The starting design was a 69-residue minibinder modelled against a DUF4143 domain-containing protein from the Terrabacteria group. It laid one strand alongside a strand of the target, with a helix resting on the neighbouring surface. All structures and outcomes here were computed, with each change judged from a prediction of the complex and none measured.

Target sequence: MTEGTECDNISKTLKNDQSEITRKTVSKYIGYLENAFLFYEAKRYDLKGKKYLANNSKYYLCDTSFRYAVNGTRNMDFGRVYENIVYLELRRRGYEVYVGKLYKKEVDFVAKKREAQIYIQVSDNISDEKTFEGEYSPLLAIRDAYPKMIIARTHHETYDYKGVQVVDICRWLRE

Starting binder sequence: MTYREQIEALPPVGGYDVDLELIDKEDGEVLAFGITQTRASALRSVDFMNEKAKENPNYEVKVEIIPQN

Folding the sequences together gives this model.
């Protein structure tokens, strides 16, 4: 995995402090949290009305196994796995994360942090022209100057398409 | 046999994935998705999704238990 679980990240930080008691205590509390297996709620944000919606939230598993995204051991659509990975990473970076709604279209994430705001679409593969258009079209419909991004498994360098930044997920996770 | 009963029959760990989805029946949108490798995690996940489906009759829970070599 290019990103560790929340447990792994905390453990690495504490190892730098060289506190054995602190590591053991934190590991115990993380074990209790993992047994809860809670879903994070991502509320929908109406971009036209600039208001939060109370219904039909999406839920993201707080700890998922990403072995299949890295190792490719199952033949499955990894779009949802990548979406969950990006959600968790956005939270780790300190963003408030919402699912964007613009009329009948969905934008996977609206990420807000202080005065920063970013619109993000996540996909596993955008080499198909129809799939690529489906990802950038909702972003182009947003009529503001905030950054717009597609994160996908592209295997190549970052580029711009009509003002939308297209970034490989593995590069983005290393940022 | 309910999804919960199917999960209860699994060994505590090893030899499977459990894929779980919470779906809005009106448009087919997946509102929650999980992959887990332990019985305990699968039970908690299905219980969470079943509670959401109980609160909203438009929601459906789907579970797939996938053997792993």
């Amino acid at each position: 995995m290019t990103e560790g679980t929340e447990c792994d990240n905390i453990s690495k930080t504490l190892k730098n402090d060289q506190s054995e008691i602190t590591r053991k205590t934190v590991s115990k509390y993380i074990g209790y949290l993992e047994n809860a297996f809670l879903f994070y709620e991502a509320k929908r944000y109406d971009l036209k009305g600039k208001k939060y919606l109370a219904n039909n939230s999406k839920y993201y598993l707080c700890d998922t196994s990403f072995r299949y995204a890295v190792n490719g051991t199952r033949n499955m659509d990894f779009g949802r796995v990548y979406e969950n990975i990006v959600y968790l990473e956005l939270r780790r970076r300190g963003y408030e994360v919402y699912v964007g709604k613009l009329y009948k279209k969905e934008v996977d994430f609206v990420a807000k942090k202080r005065e920063a705001q970013i619109y993000i679409q996540v996909s596993d593969n955008i080499s198909d022209e129809k799939t690529f258009e489906g990802e950038y079209s909702p972003l182009l419909a947003i009529r503001d100057a905030y950054p717009k991004m597609i994160i996908a498994r592209t295997h190549h360098e970052t580029y711009d398409y009509k003002g939308v930044q297209v970034v490989d997920i593995c590069r983005w996770l290393r940022e | 046999m309910t999804y919960r009963e199917q999960i209860e029959a699994l060994p505590p760990v090893g030899g499977y994935d459990v894929d779980l989805e919470l779906i809005d029946k009106e448009d087919g949108e997946v509102l929650a998705f999980g992959i887990t490798q332990t019985r305990a995690s699968a039970l908690r996940s299905v219980d969470f999704m079943n509670e959401k489906a109980k609160e909203n009759p438009n929601y459906e829970v789907k579970v797939e238990i996938i053997p792993q070599n």

The binder's Leu31, in its second strand, hydrogen bonded backbone to backbone with the target's Tyr59. Ser45, Phe48 and Met49, on the binder's second helix, covered the target's Phe39. Acidic binder residues formed salt bridges with three target arginines: Asp17 and Asp19 with Arg74, Glu21 with Arg80, and Glu29 with Arg44. This design was the first template, the best design so far, on which each candidate was built and against which it was compared.

The first candidate had phenylalanine in place of Leu22 and tyrosine in place of Phe48. Leu22, in the binder's first strand, had grazed the target's Tyr59, while Phe48 had packed against both Phe39 and Tyr59. Predicted binding was much weaker, and no reliable pose emerged. Both changes added bulk near the same target ring, so crowding was plausible, but neither could be blamed individually.

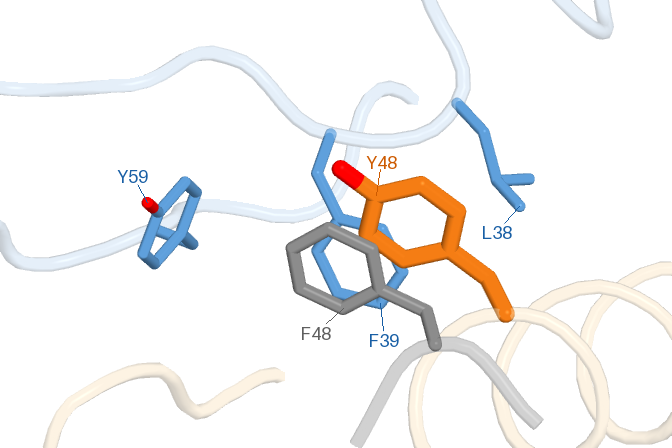
Tyrosine in place of Phe48 near the target's Leu38, Phe39 and Tyr59, with the old side chain gray, the new one orange and the target's residues blue. These views use one predicted model apiece and draw its polar contacts as dashes; the text counts only contacts that most of the models share.

Next came serine in place of Asp19, a first-strand partner of the target's Arg74. Predicted binding was essentially unchanged. The serine made no lasting contact, and the binder's Asp17 also lost its salt bridge to Arg74, suggesting that these charge pairs contributed little.

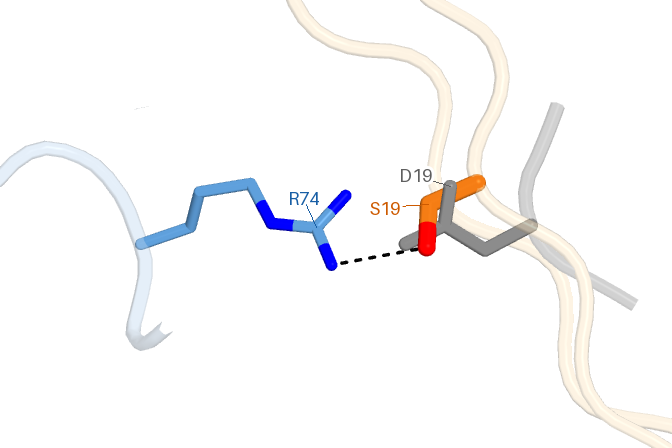
Serine in place of Asp19, beside the target's Arg74.

Tryptophan in place of Leu31 was tried together with aspartate in place of Phe48. The leucine had paired with the target's Tyr59 through its backbone, and the phenylalanine had covered Phe39 and Tyr59. The pair was expected to hurt badly, and the binder could not be placed with confidence. A charge against two aromatic rings could have been costly, as could a large ring at the strand pairing.

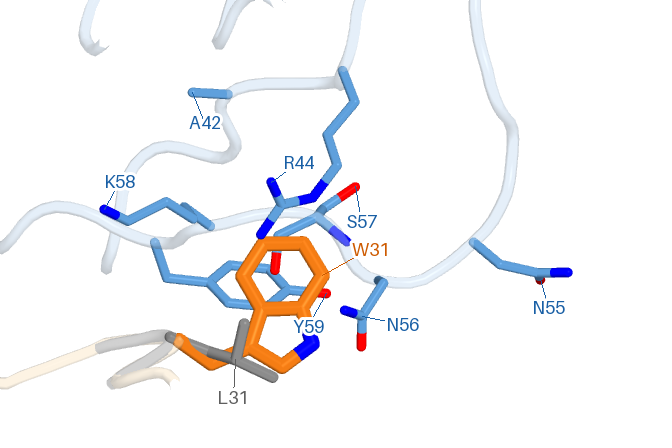
Tryptophan in place of Leu31, laid onto the earlier pose near the target's Arg44 and Asn55 through Tyr59.

Another candidate put phenylalanine in place of the strand-pairing Leu31 and glutamate in place of the binder's Arg44, a helix residue that had leaned on the target's Asn35. It was expected to be a weaker binder. Its pose was uncertain, leaving open whether the larger ring or the reversed charge was responsible.

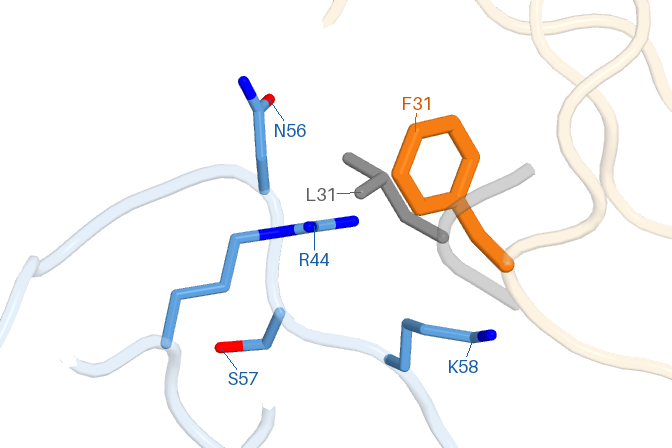
Phenylalanine in place of Leu31, near the target's Arg44, Asn56, Ser57 and Lys58.

Leucine in place of Phe33 removed a second-strand ring that had lain against the target's Arg80. This change was predicted to impair binding, and it left no dependable pose. A flat ring can stack on an arginine, and a branched aliphatic side chain may have been a poor substitute.

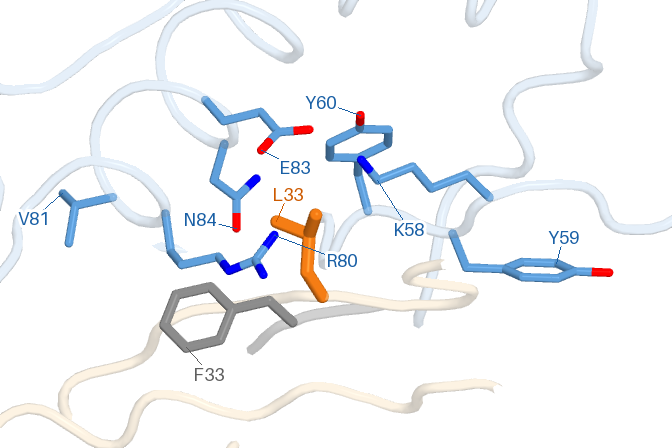
Leucine in place of Phe33, with the target's Lys58, Tyr60, Arg80 and Asn84 among the surrounding residues.

Further along that strand, leucine in place of Ile35 reshaped a side chain that had touched the target's Met76. It was expected neither to help nor to hurt. The leucine only brushed the target's Leu61 and Phe66. The binder's Asp19 switched to Arg80, both salt bridges to Arg74 disappeared, and Val30 lost contact with Arg80. These contacts seemed able to rearrange at little cost.

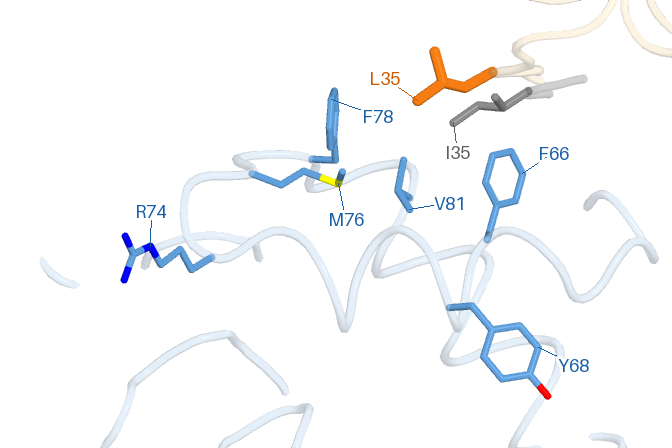
Leucine in place of Ile35, near the target's Phe66, Tyr68, Arg74 and Met76.

Tryptophan in place of Glu21 removed the first strand's salt bridge to the target's Arg80. The change was predicted to improve binding. The tryptophan itself found no consistent partner, but the binder's Asp17 and Ile66 now packed against Arg74, and Ile35 moved from the target's Met76 to Phe66. The benefit may have been indirect, through a small adjustment in how the binder sat. This candidate became the template.

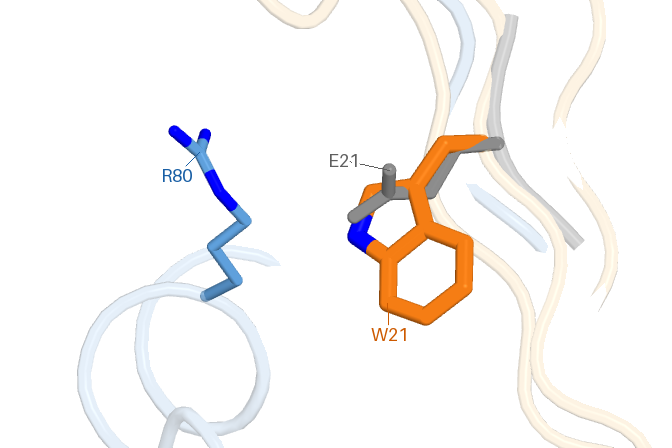
Tryptophan in place of Glu21, with the target's Arg80.

Valine in place of Ile35 shortened the side chain now resting on the target's Phe66. Predicted binding stayed about level. The valine made only glancing contact with the target's Leu61, Tyr68 and Arg74, so a close fit here appeared unnecessary.

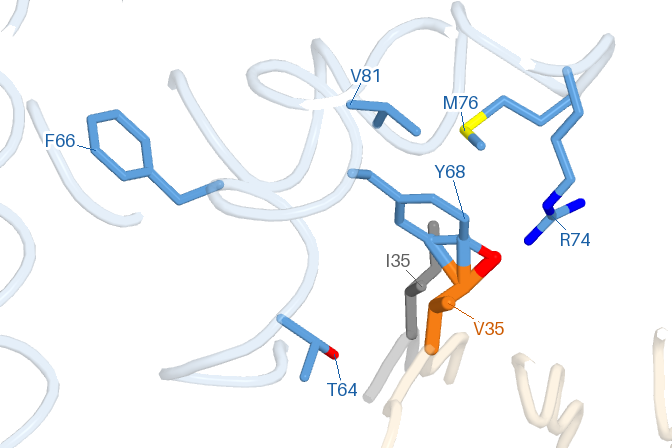
Valine in place of Ile35, near the target's Phe66, Tyr68, Arg74 and Met76.

The following candidate carried arginine in place of Gln37, a binder loop residue that had skimmed the target's Ser65 and Tyr68. No real effect on binding was predicted. The arginine just reached Tyr68 and gained no acidic partner, which probably left its charge with little to do.

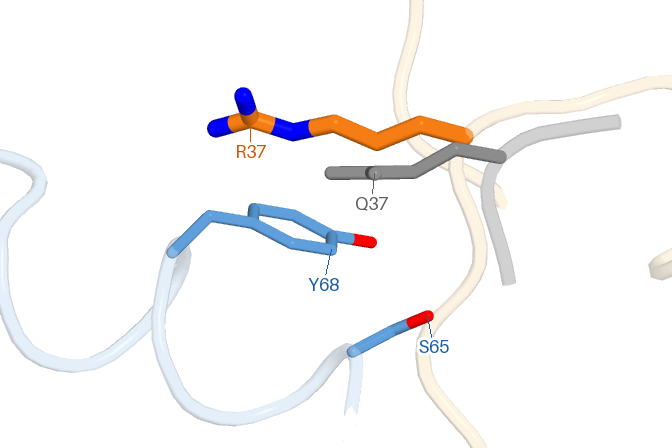
Arginine in place of Gln37, beside the target's Ser65 and Tyr68.

In the binder's third strand, leucine in place of its own Tyr59 removed a hydrogen bond to the target's Asn56. The complex was predicted to be about as stable as before. The leucine hardly met that asparagine, but the binder's Leu31 packed against it and the binder's own Asn56 hydrogen bonded to it, perhaps compensating. The binder's Ile35 also regained Met76, while Ile66 left Arg74.

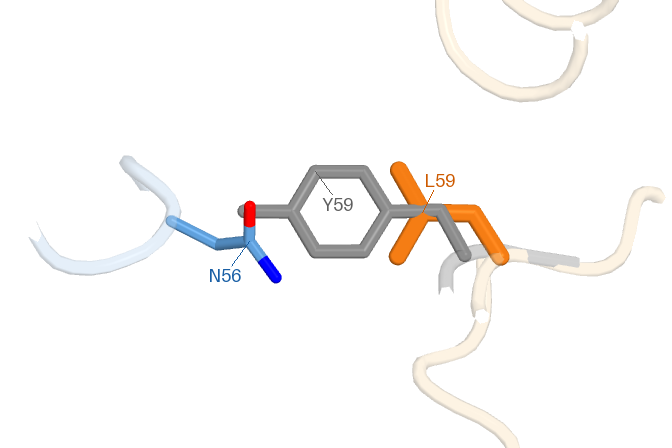
Leucine in place of the binder's Tyr59, next to the target's Asn56.

Threonine in place of Leu22 altered a residue with only marginal contact to the target's Tyr59. This was predicted to destabilize the complex severely, and no trustworthy pose remained. So faint a contact did not explain the loss. The leucine may instead have supported the binder's own packing behind the interface.

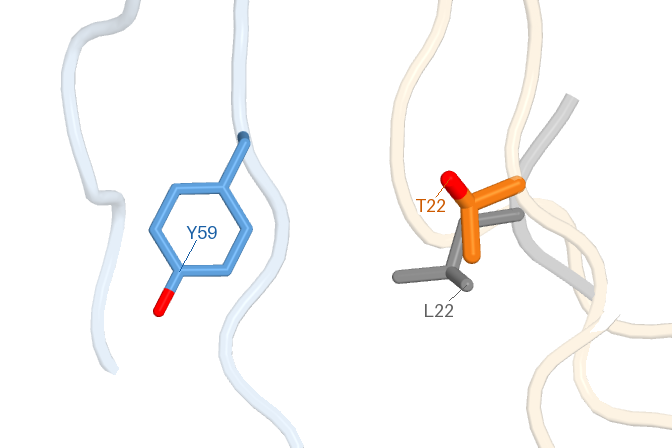
Threonine in place of Leu22, near the target's Tyr59.

Tyrosine in place of Gln37 revisited the loop position lying lightly against the target's Ser65 and Tyr68. Predicted binding hardly moved. The ring did settle on Ser65, but covering a small polar residue presumably offered little.

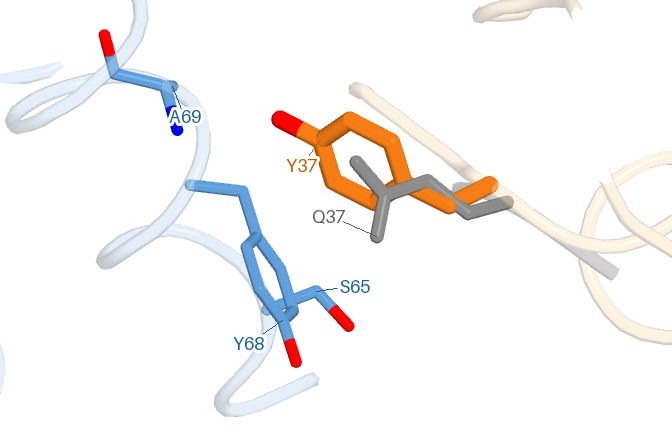
Tyrosine in place of Gln37, near the target's Ser65, Tyr68 and Ala69.

Isoleucine in place of Leu31 was then combined with glutamine in place of Phe33. Leu31 had made the backbone pairing with the target's Tyr59, and Phe33 had been packing against Phe66 and Arg80. The candidate was expected to bind about as well as the template, although its pose shifted. The isoleucine kept the pairing. The glutamine hydrogen bonded to the target's Lys58 and the backbone of Arg80, packed against both and Tyr60, and made backbone bonds to Tyr59 and Leu61. The binder's Asp19 and Trp21 engaged Arg80 and Glu29 packed on the target's Arg44, while both aspartates released Arg74. New polar bonds may have offset the missing ring in a way leucine could not, though the glutamine was never tested alone.

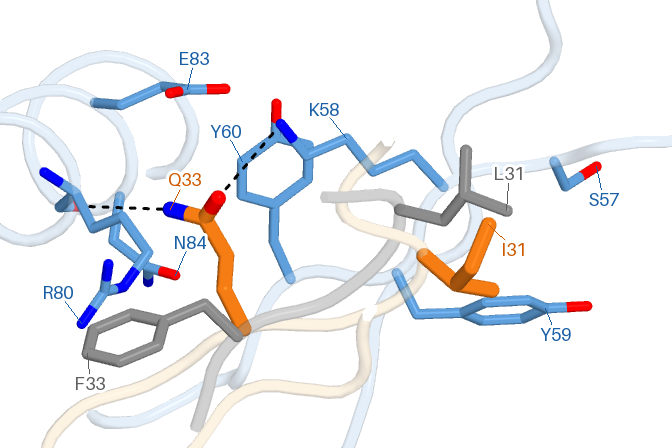
Glutamine in place of Phe33 and isoleucine in place of Leu31, with the target's Ser57 through Tyr60 and Arg80.

A further candidate had phenylalanine in place of Leu20 and isoleucine in place of Thr36. Leu20, in the first strand, had made no stable target contact, and Thr36, in the second, had lightly touched the target's Asp63 and Ser65. Predicted binding was stronger. The isoleucine packed against the target's Leu61, while the phenylalanine had no regular partner in this model. Added hydrophobic contact was a likely reason, but the two changes were not separated. Both entered the template, joining Trp21.

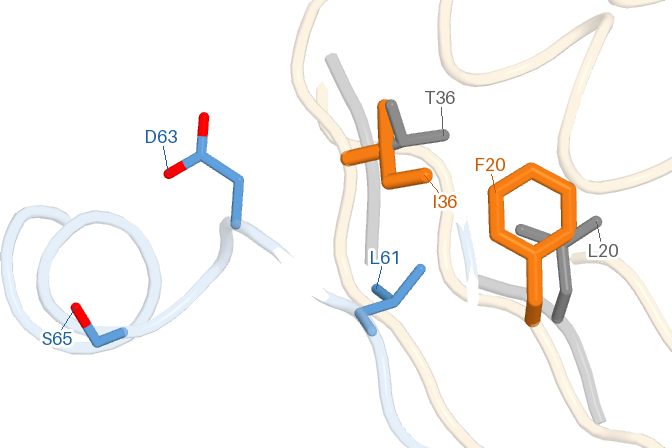
Isoleucine in place of Thr36 and phenylalanine in place of Leu20, with the target's Leu61, Asp63 and Ser65.

On the helix, alanine in place of Ser45 removed a hydroxyl from a side chain lying on the target's Phe39. The change was expected to help. Alanine kept the same contact, probably suiting the nonpolar ring better while remaining small, and it also favors a helix more than serine does. It was kept in the template.

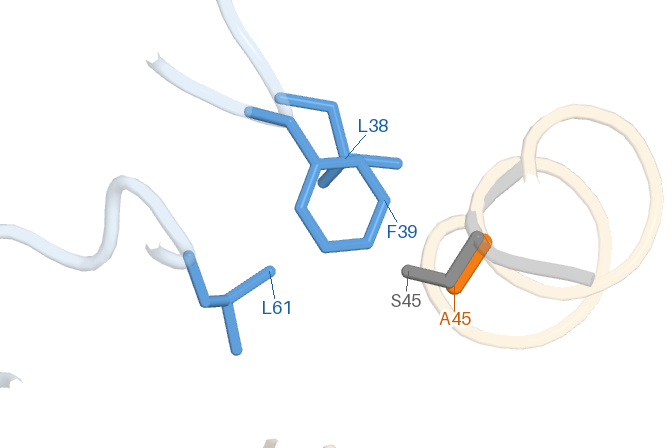
Alanine in place of Ser45, facing the target's Leu38, Phe39 and Leu61.

Tyrosine in place of Leu22 was paired with phenylalanine in place of Ala45. The leucine had only just reached the target's Tyr59, and the alanine had sat on Phe39. This candidate was expected to be a far weaker binder. The new tyrosine packed on Tyr59, the new phenylalanine on the target's Leu38, Phe39 and Leu61, and the binder's Met49 on Phe39. However, the binder's Phe20 lost a contact it had by then formed with Leu61, and Phe48 lost Tyr59. The larger rings may have displaced their neighbours, or losing Leu22 may have been enough, since every candidate lacking it fared poorly.

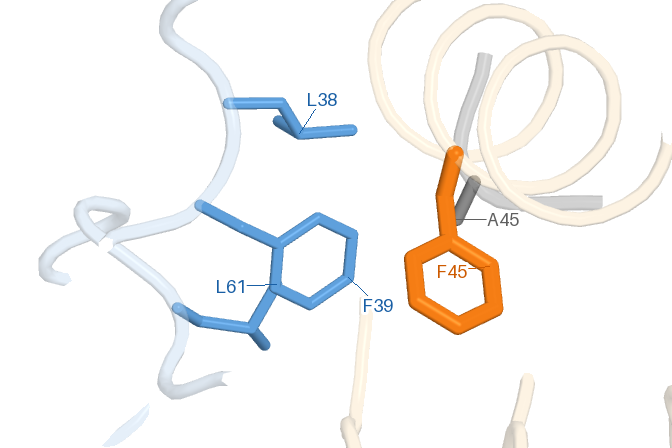
Phenylalanine in place of Ala45, against the target's Leu38, Phe39 and Leu61.

The best design overall therefore carried Phe20, Trp21, Ile36 and Ala45. Its predicted binding was much stronger than that of the starting design, and its interface was modelled with confidence.

Final binder sequence: MTYREQIEALPPVGGYDVDFWLIDKEDGEVLAFGIIQTRASALRAVDFMNEKAKENPNYEVKVEIIPQN

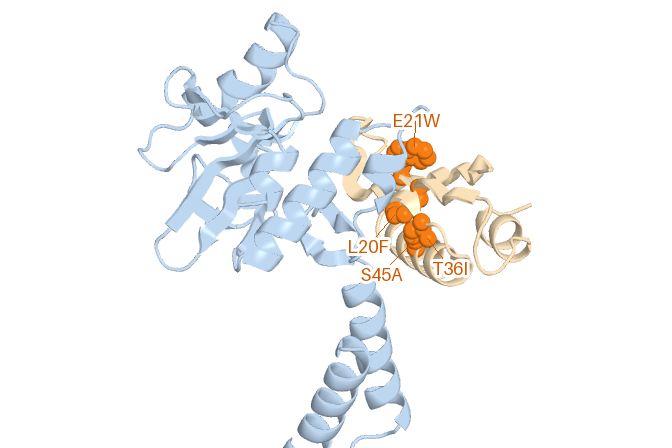
The final complex, with the target pale blue, the binder pale orange and the side chains that differ from the start shown as orange spheres.

The predictions favored a binder that paired its backbone with the target's Tyr59 at position 31 and covered Phe39, Tyr59 and Leu61 with well-fitting nonpolar side chains. In the best design, Phe20 lay on Phe39 and Leu61, Ile36 on Leu61, the small Ala45 on Phe39, and Phe48 on Phe39 and Tyr59. Against the target's Arg80, binder position 33 suited phenylalanine, or glutamine alongside Ile31, but not leucine. Tryptophan was preferred to glutamate at binder position 21, the salt bridges to the target's Arg74 appeared dispensable, and binder positions 35, 37 and 59 tolerated the changes tried. The clearest thing to avoid was replacing the binder's Leu22. Aromatic rings at 31 or 45, tyrosine or aspartate at 48, and glutamate at 44 were also suspect, although each appeared only alongside another change.